The starting design is a nanobody directed at an alanine acetyltransferase from Paenibacillaceae. It lays its CDR3 loop across a target strand and a neighbouring helix, with CDR2 supporting from the side. All structures and binding effects described here come from computation, not from laboratory measurement.

Target sequence: MQMLDQRVYVRFPEEADAEQLTGMFKRNREFFEKFSPTNPDEFYTEEQQLQMIKKSNADRAEDRKYDFIVCHMADDRIIGNVGLSFVVRGPLQCCMIGYCLDQDYNGKGYMTEAVKQVVRYAFEELKFHRITGEASPRNPGSMRVLENAGFHKEGIAQSNVKINGVWEDHQVLAIINPSERS

Starting nanobody: QVQLQESGGGLVQAGGSLRLSCAASGRTSSISTTGWFRQAPGKEREFVAAIARTGDSTYDADSVKGRFAISRDNAKNTVYLQMNSLKPEDTAVYYCAASRSIAGYRRAEEYDYWGQGTQVTVSS

This is the structural model for those sequences.
């Protein structure tokens, strides 16, 4: 795979990433707010991004959450992120995937590549059995990313999240660890 | 842009210990993961262990779990492989490798940079 024509890679965030992450979120603020809850203005500061990176590293050490940044292979530019949240162990061994991509990199399959890499890590190293994702039906690109990464539809979560004052339905998708299927 | 140099290999009796070192130079800030692989004569290169540059994340192959420990010294840009309770089947050339990615660290083809290798020979 190192010799394959991969166009993106994923890694854990580091404190030095705070400036680039802040810039990416600032230039994408309006685009991301179309399909996601709004963030407070403080979110768009380098100081807050640094604190979130520190929390991300601590959460990973405690098996609470796993955040990855997505980097463009050709120039190492940060172009997005992927997160695994709502980690539940025991008989469930599950988590939920979420992601965002810099709008300048849309439509090229980059997030599908990144999601596949994170899913592989989650199944092989974190030993999750099941990963879910939720996508707005209003955002077919996001839903296609999950489907192209091998997620299957499992139904509609009605009135699932409040976006811009309106409770919205979400399509639920999931992927199952193939090494544990029978 | 990254150069890796292994050291610490040699001949050791079964049950003994060795510590391998991998010193990195160049643009080491681009490394997310450093790993060790080994290749015995006539066999394919196999994953041994890996460590993320940040945090406490380490990863071991099942064949060495409990016997080998990977660690790092960020100030020296050096990753170590402590090998204990060595067996004749651990005899191989050991390679250090580095990747910008955390995903796929078990697969040799996903590593961007490689050292020249250091021989480890375990006699019975």

Residues are numbered sequentially along each chain, not by an antibody scheme. In CDR3, binder Ile102 forms a backbone-to-backbone hydrogen bond with target Val10, while Ala103 and Tyr105 rest on the helix. Salt bridges surround this centre: binder Arg53, Arg100, Arg106, Arg107 and Glu110 pair with target Glu14, Asp76, Glu125, Glu124 and Arg120, respectively. Each variant is compared with the reference, the best design so far.

## Variant 1: Thr54Val and Ala103Val

Binder Thr54, in CDR2, only grazes target Glu14 and Arg60, and Ala103, in CDR3, rests against Gln117. Replacing both with valine is predicted to strengthen binding greatly, and this variant becomes the reference.

Val54 packs against target Phe12, and Val103 reaches Arg120 and Tyr121 as well as Gln117. Binder Tyr59 takes over the hydrogen bond to target Glu125 from Tyr105, Arg106 loses its salt bridge there, and Glu109 meets target Met3. Added nonpolar packing probably explains the gain, though this variant cannot divide the credit between the substitutions.

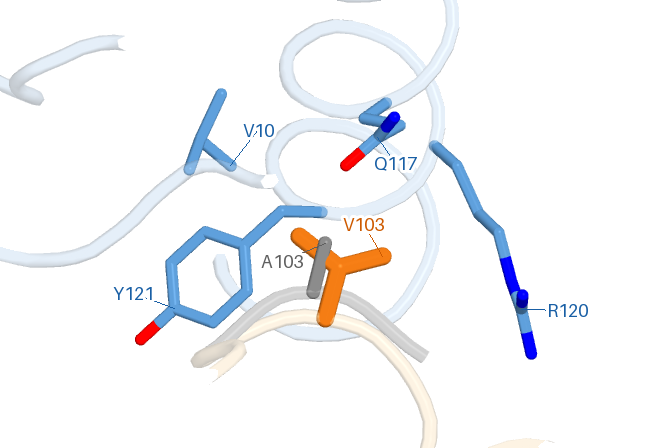
Ala103Val, with the old side chain in gray, the new one in orange, and target Val10, Gln117, Arg120 and Tyr121 in blue. Dashes in these pictures mark polar contacts in a single prediction; the text follows the consensus of the predictions, so the two can differ.

## Variant 2: Ile102Val

In the reference, binder Ile102 bonds to the backbone of target Val10 and packs against Val10, Arg11, Phe12, Phe68 and Tyr121. Shortening it to valine is predicted to strengthen binding, so the reference now carries valines at 54, 102 and 103.

Val102 keeps the same partners, so the contacts do not explain the gain. Perhaps the smaller side chain, still branched at its beta carbon and suited to an extended backbone, fits more easily.

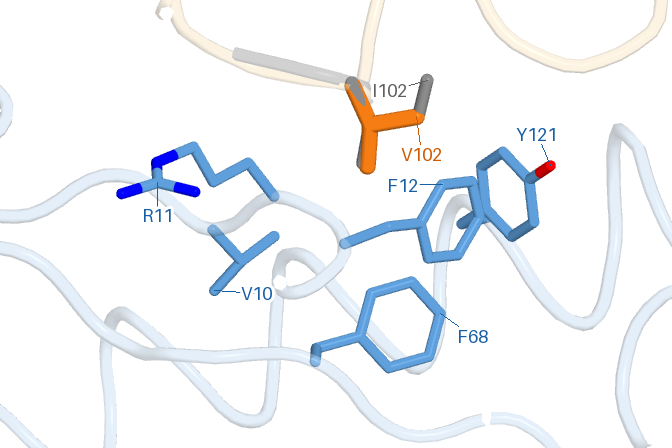
Ile102Val among target Val10, Arg11, Phe12, Phe68 and Tyr121.

## Variant 3: Ser101Gln and Glu109Ile

Both positions lie in CDR3. Ser101 lightly brushes target Tyr9, Val10 and Gln117, while Glu109 lies against Met3 and Leu4. Together the substitutions are predicted to weaken binding severely, and neither is kept.

The complex has no reliable modelled arrangement, so new contacts cannot be read. Glutamine may crowd the target strand, but Ile109 could also be responsible.

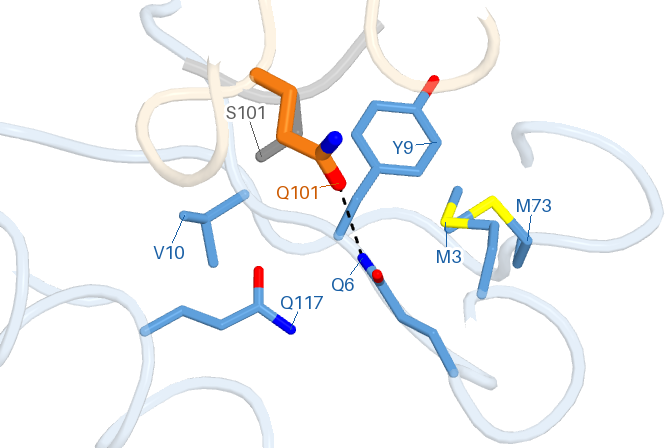
Ser101Gln near target Met3, Gln6, Tyr9, Val10, Met73 and Gln117.

## Variant 4: Tyr59Phe

Binder Tyr59, in CDR2, packs against target Glu125 and hydrogen-bonds to it. Phenylalanine removes only the hydroxyl, and the prediction is that binding weakens. Tyrosine stays.

Phe59 hardly reaches Tyr121 or Glu125. Binder Val102 also loses its packing on target Val10, and Val103 its packing on Arg120. The hydroxyl probably anchors this edge of the interface and helps the centre sit properly.

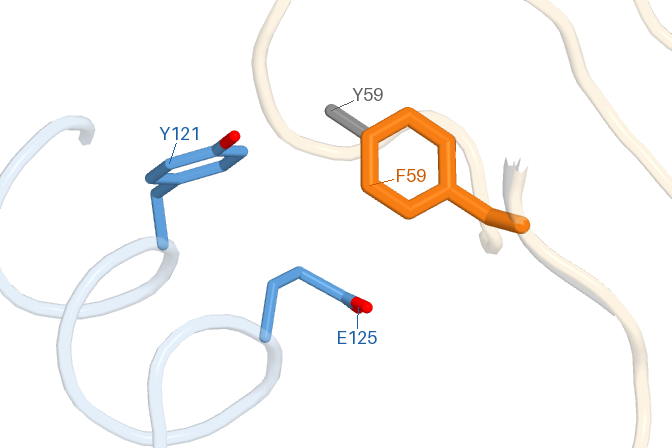
Tyr59Phe beside target Tyr121 and Glu125, with the old binder laid onto the new pose.

## Variant 5: Ala52Tyr

Ala52, in the binder's CDR2, has no lasting contact with the target. A tyrosine here is predicted to weaken binding and is not carried forward.

Tyr52 reaches target Phe12, but Val54 shifts from that ring to Glu14, and Tyr59 lets go of Glu125. The large side chain seems to compete with its neighbours, gaining a contact at the expense of more useful ones.

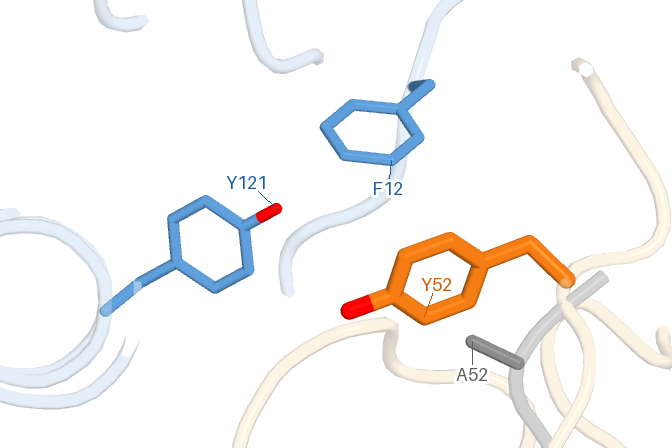
Ala52Tyr near target Phe12 and Tyr121.

## Variant 6: Asp56Gly

Binder Asp56, also in CDR2, makes no persistent target contact. With glycine in its place, predicted binding is essentially unchanged, and the reference stands.

Gly56 finds no partner either. The position appears to lie outside the working interface, where losing a charge and adding flexibility matter little.

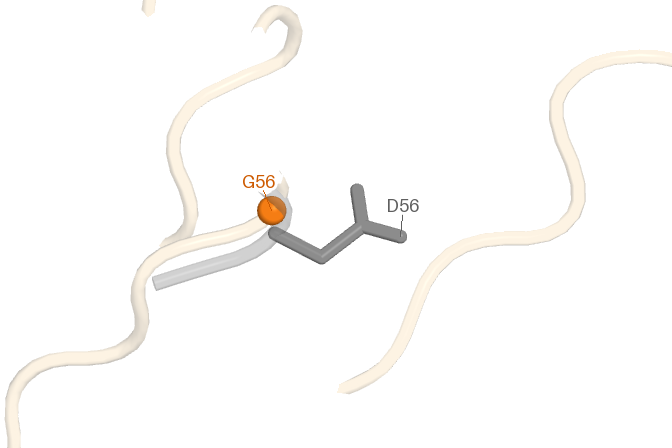
Asp56Gly, with no target residue close enough to be drawn.

## Variant 7: Ser101Arg

This substitution changes only binder Ser101, with its slight contacts to target Tyr9, Val10 and Gln117. Arginine is predicted to weaken binding sharply, so serine remains.

Arg101 packs against Tyr9, but the nanobody adopts a different pose. The original arrangement probably cannot accommodate a long, charged side chain here. A residue that makes little contact can still matter by being small.

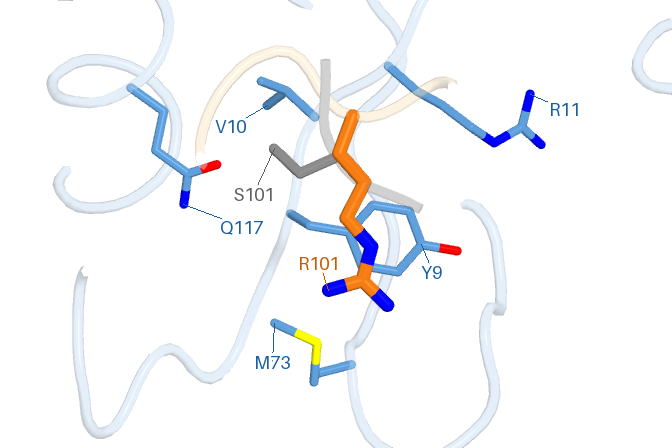
Ser101Arg near target Tyr9, Val10, Arg11, Met73 and Gln117.

## Variant 8: Val54Thr

Binder Val54 sits against target Phe12, and this substitution restores the starting threonine. The result is a large predicted weakening of binding, and Val54 is retained.

Thr54 lies against Glu14 instead. Binder Tyr59 moves its hydrogen bond from target Glu125 to Tyr121, and Val102 stops packing on Val10. Threonine has nearly the shape of valine, with a hydroxyl replacing a methyl, so nonpolar character is probably what suits Phe12. This single reversal shows that Val54 matters in its own right.

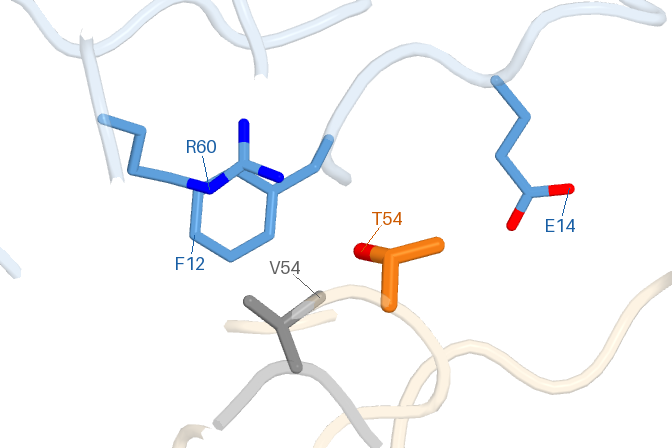
Val54Thr near target Phe12, Glu14 and Arg60.

## Variant 9: Val103Ala and Gly104Arg

In CDR3, Val103 packs against target Gln117, Arg120 and Tyr121, and Gly104 just skims Arg120. The pair is predicted to weaken binding substantially and is set aside.

Ala103 keeps Gln117 and Tyr121 but loses Arg120. Arg104 touches target Asp5 and Gln117 and bonds to the Asp5 backbone, yet it brings a positive charge close to Arg120. Binder Tyr59 also loses its hydrogen bond to Glu125. Repulsion and reduced packing are both plausible causes.

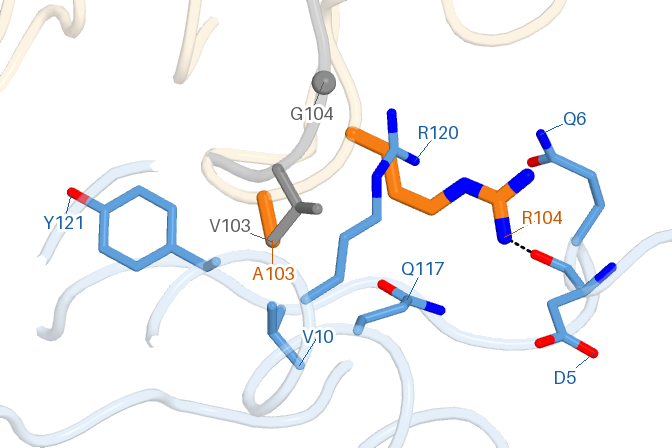
Val103Ala and Gly104Arg near target Asp5, Gln6, Val10, Gln117, Arg120 and Tyr121.

## Variant 10: Arg100Leu

Binder Arg100, in CDR3, packs against target Tyr9, hydrogen-bonds to the Met73 backbone and forms a salt bridge with Asp76. Binding is predicted to weaken greatly with leucine, so arginine stays.

Leu100 preserves only the Tyr9 packing, and binder Tyr59 comes away from Glu125. Leucine can imitate the hydrocarbon stem of arginine but not its charged tip, which likely secures this side of the loop.

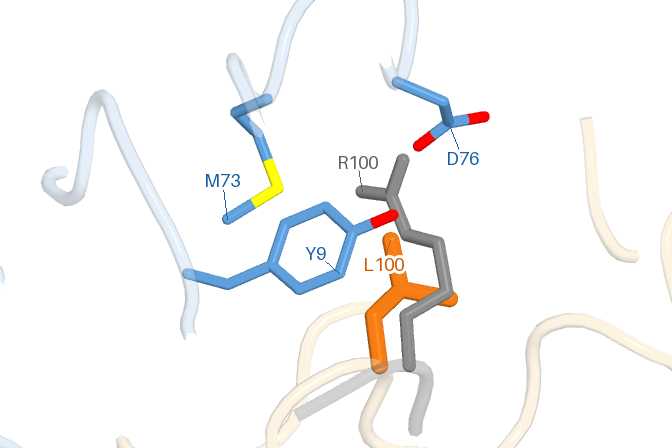
Arg100Leu beside target Tyr9, Met73 and Asp76.

## Variant 11: Ser32Arg and Arg100Ile

Binder Ser32, in CDR1, makes only glancing contact with target Arg11, while Arg100 engages Tyr9, Met73 and Asp76. This combination is predicted to weaken binding heavily, leaving the reference as it is.

No dependable pose emerges. Like leucine, isoleucine cannot make the polar bonds of Arg100, and Arg32 may be repelled by target Arg11. Their contributions cannot be separated.

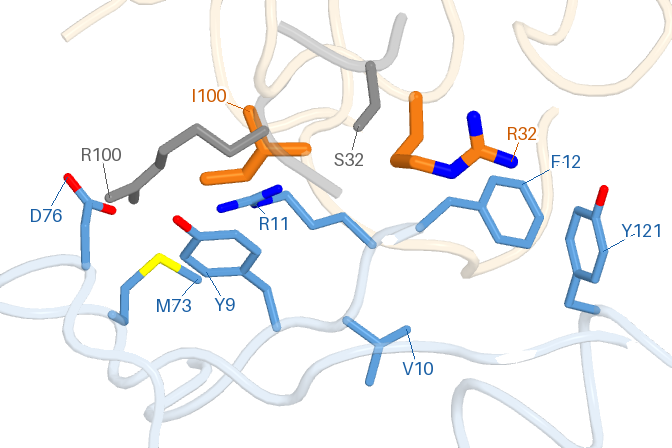
Arg100Ile and Ser32Arg near target Tyr9, Val10, Arg11, Phe12, Met73, Asp76 and Tyr121.

## Variant 12: Tyr59Gln and Val103Ala

Binder Tyr59 hydrogen-bonds to target Glu125, and Val103 covers Gln117, Arg120 and Tyr121. Changing both is predicted to weaken binding, and neither change is adopted.

Gln59 touches Glu125 without the hydrogen bond, Ala103 retains only Gln117, and Val102 loses its packing on target Val10. Either substitution could account for the loss. As with phenylalanine, the replacement at 59 seems unable to supply tyrosine's well-placed donor.

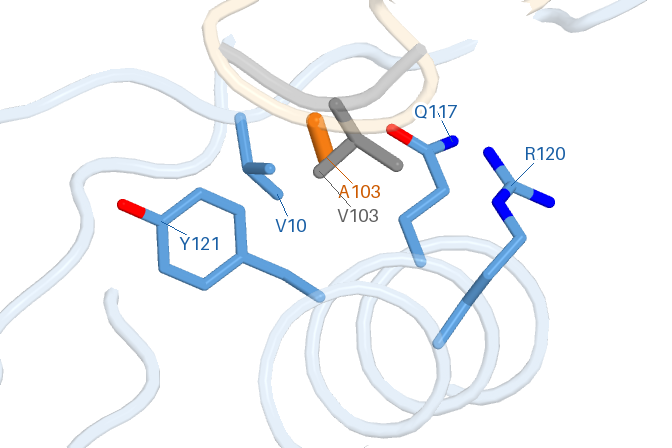
Val103Ala near target Val10, Gln117, Arg120 and Tyr121.

## Variant 13: Ser101Leu and Asp112Tyr

Both CDR3 residues touch the target only lightly, Ser101 at Tyr9, Val10 and Gln117, and Asp112 at Met73. A steep weakening of binding is predicted, and the reference holds.

The nanobody's placement is too uncertain to assign contacts. Crowding at 101 would agree with the glutamine and arginine variants, although Tyr112 may contribute.

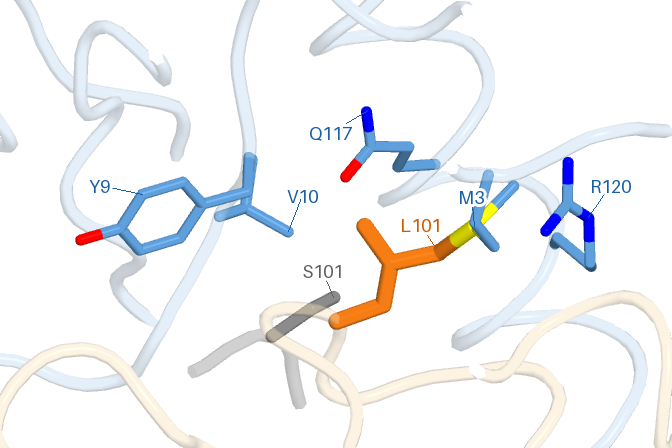
Ser101Leu near target Met3, Tyr9, Val10, Gln117 and Arg120.

## Variant 14: Val102Leu

Binder Val102 bonds to the target Val10 backbone and nestles among Val10, Arg11, Phe12, Phe68 and Tyr121. Leucine is predicted to weaken binding, so valine remains.

Leu102 keeps the backbone bond and the aromatic partners but loses packing against Val10 and Arg11. Leucine branches farther from the backbone, which probably puts its bulk in a less useful place. Since valine also outperforms isoleucine, compactness appears to count too.

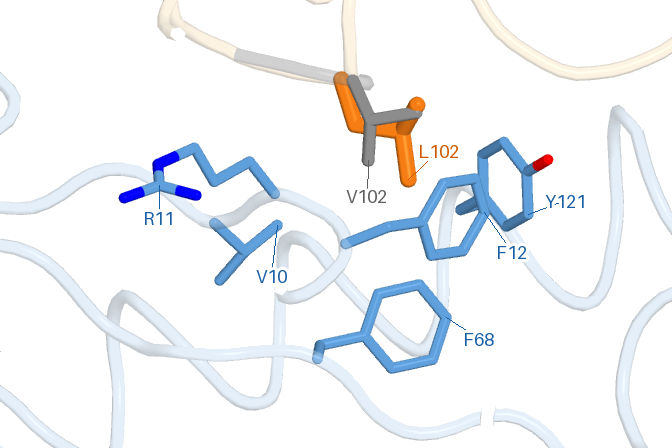
Val102Leu among target Val10, Arg11, Phe12, Phe68 and Tyr121.

## Variant 15: Ser101Thr and Val103Thr

Binder Ser101 sits loosely by target Tyr9, Val10 and Gln117, and Val103 packs against Gln117, Arg120 and Tyr121. Threonine at both positions is predicted to weaken binding markedly, and the variant is dropped.

Thr101 hydrogen-bonds to the Val10 backbone, while Thr103 touches Val10 and Tyr121 but leaves Gln117 and Arg120. Binder Tyr59 loses Glu125, and Val102 loses its Val10 packing. Extra bulk at 101, polarity at 103, or both may shift the loop.

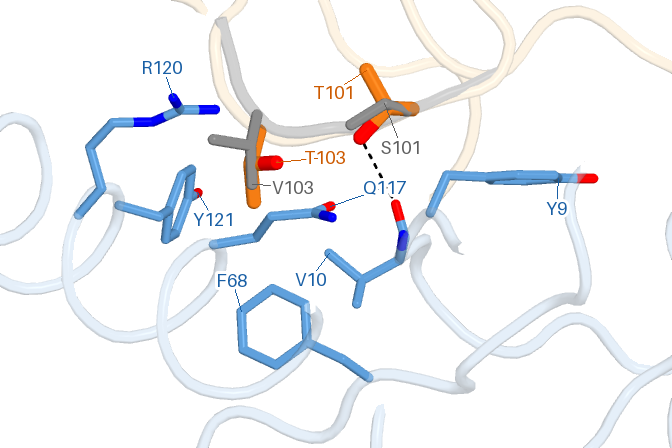
Val103Thr and Ser101Thr near target Tyr9, Val10, Phe68, Gln117, Arg120 and Tyr121.

## What the target wants from a binder

The best design is variant 2, carrying Thr54Val, Ile102Val and Ala103Val. Its modelled interface is confident, and it is predicted to bind far more strongly than the start.

Final nanobody: QVQLQESGGGLVQAGGSLRLSCAASGRTSSISTTGWFRQAPGKEREFVAAIARVGDSTYDADSVKGRFAISRDNAKNTVYLQMNSLKPEDTAVYYCAASRSVVGYRRAEEYDYWGQGTQVTVSS

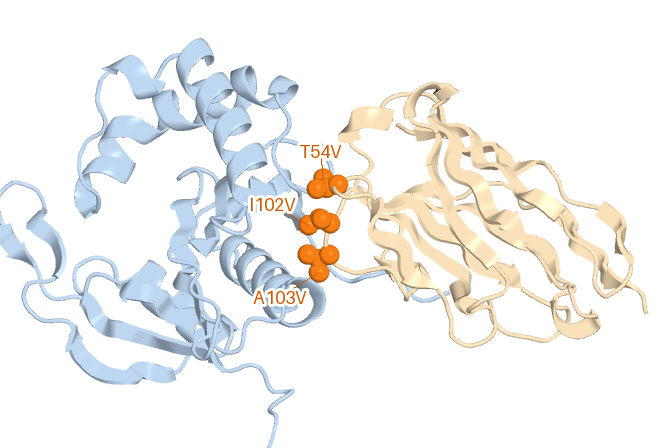
The final complex, with the target in pale blue, the binder in pale orange, and side chains that differ from the start as orange spheres.

The predictions favor a compact, nonpolar centre. Binder position 102 does best with valine, bonded to the target Val10 backbone and packed against Phe12, Phe68 and Tyr121. Position 54 prefers valine to threonine beside Phe12. Valine also appears to suit position 103 against the helix, though that position is never changed alone.

Around this centre, the predictions favor specific polar anchors: binder Arg100 for target Asp76 and the Met73 backbone, and the Tyr59 hydroxyl for Glu125. Salt bridges from binder Arg53 to Glu14 and Glu110 to Arg120 persist, as untested features of the final design, while position 56 tolerates glycine.

The predictions argue against enlarging Ser101, placing a bulky ring at 52, removing either anchor and, less certainly, adding positive charge near target Arg120. Here a new contact seems to help only when it leaves the existing fit intact.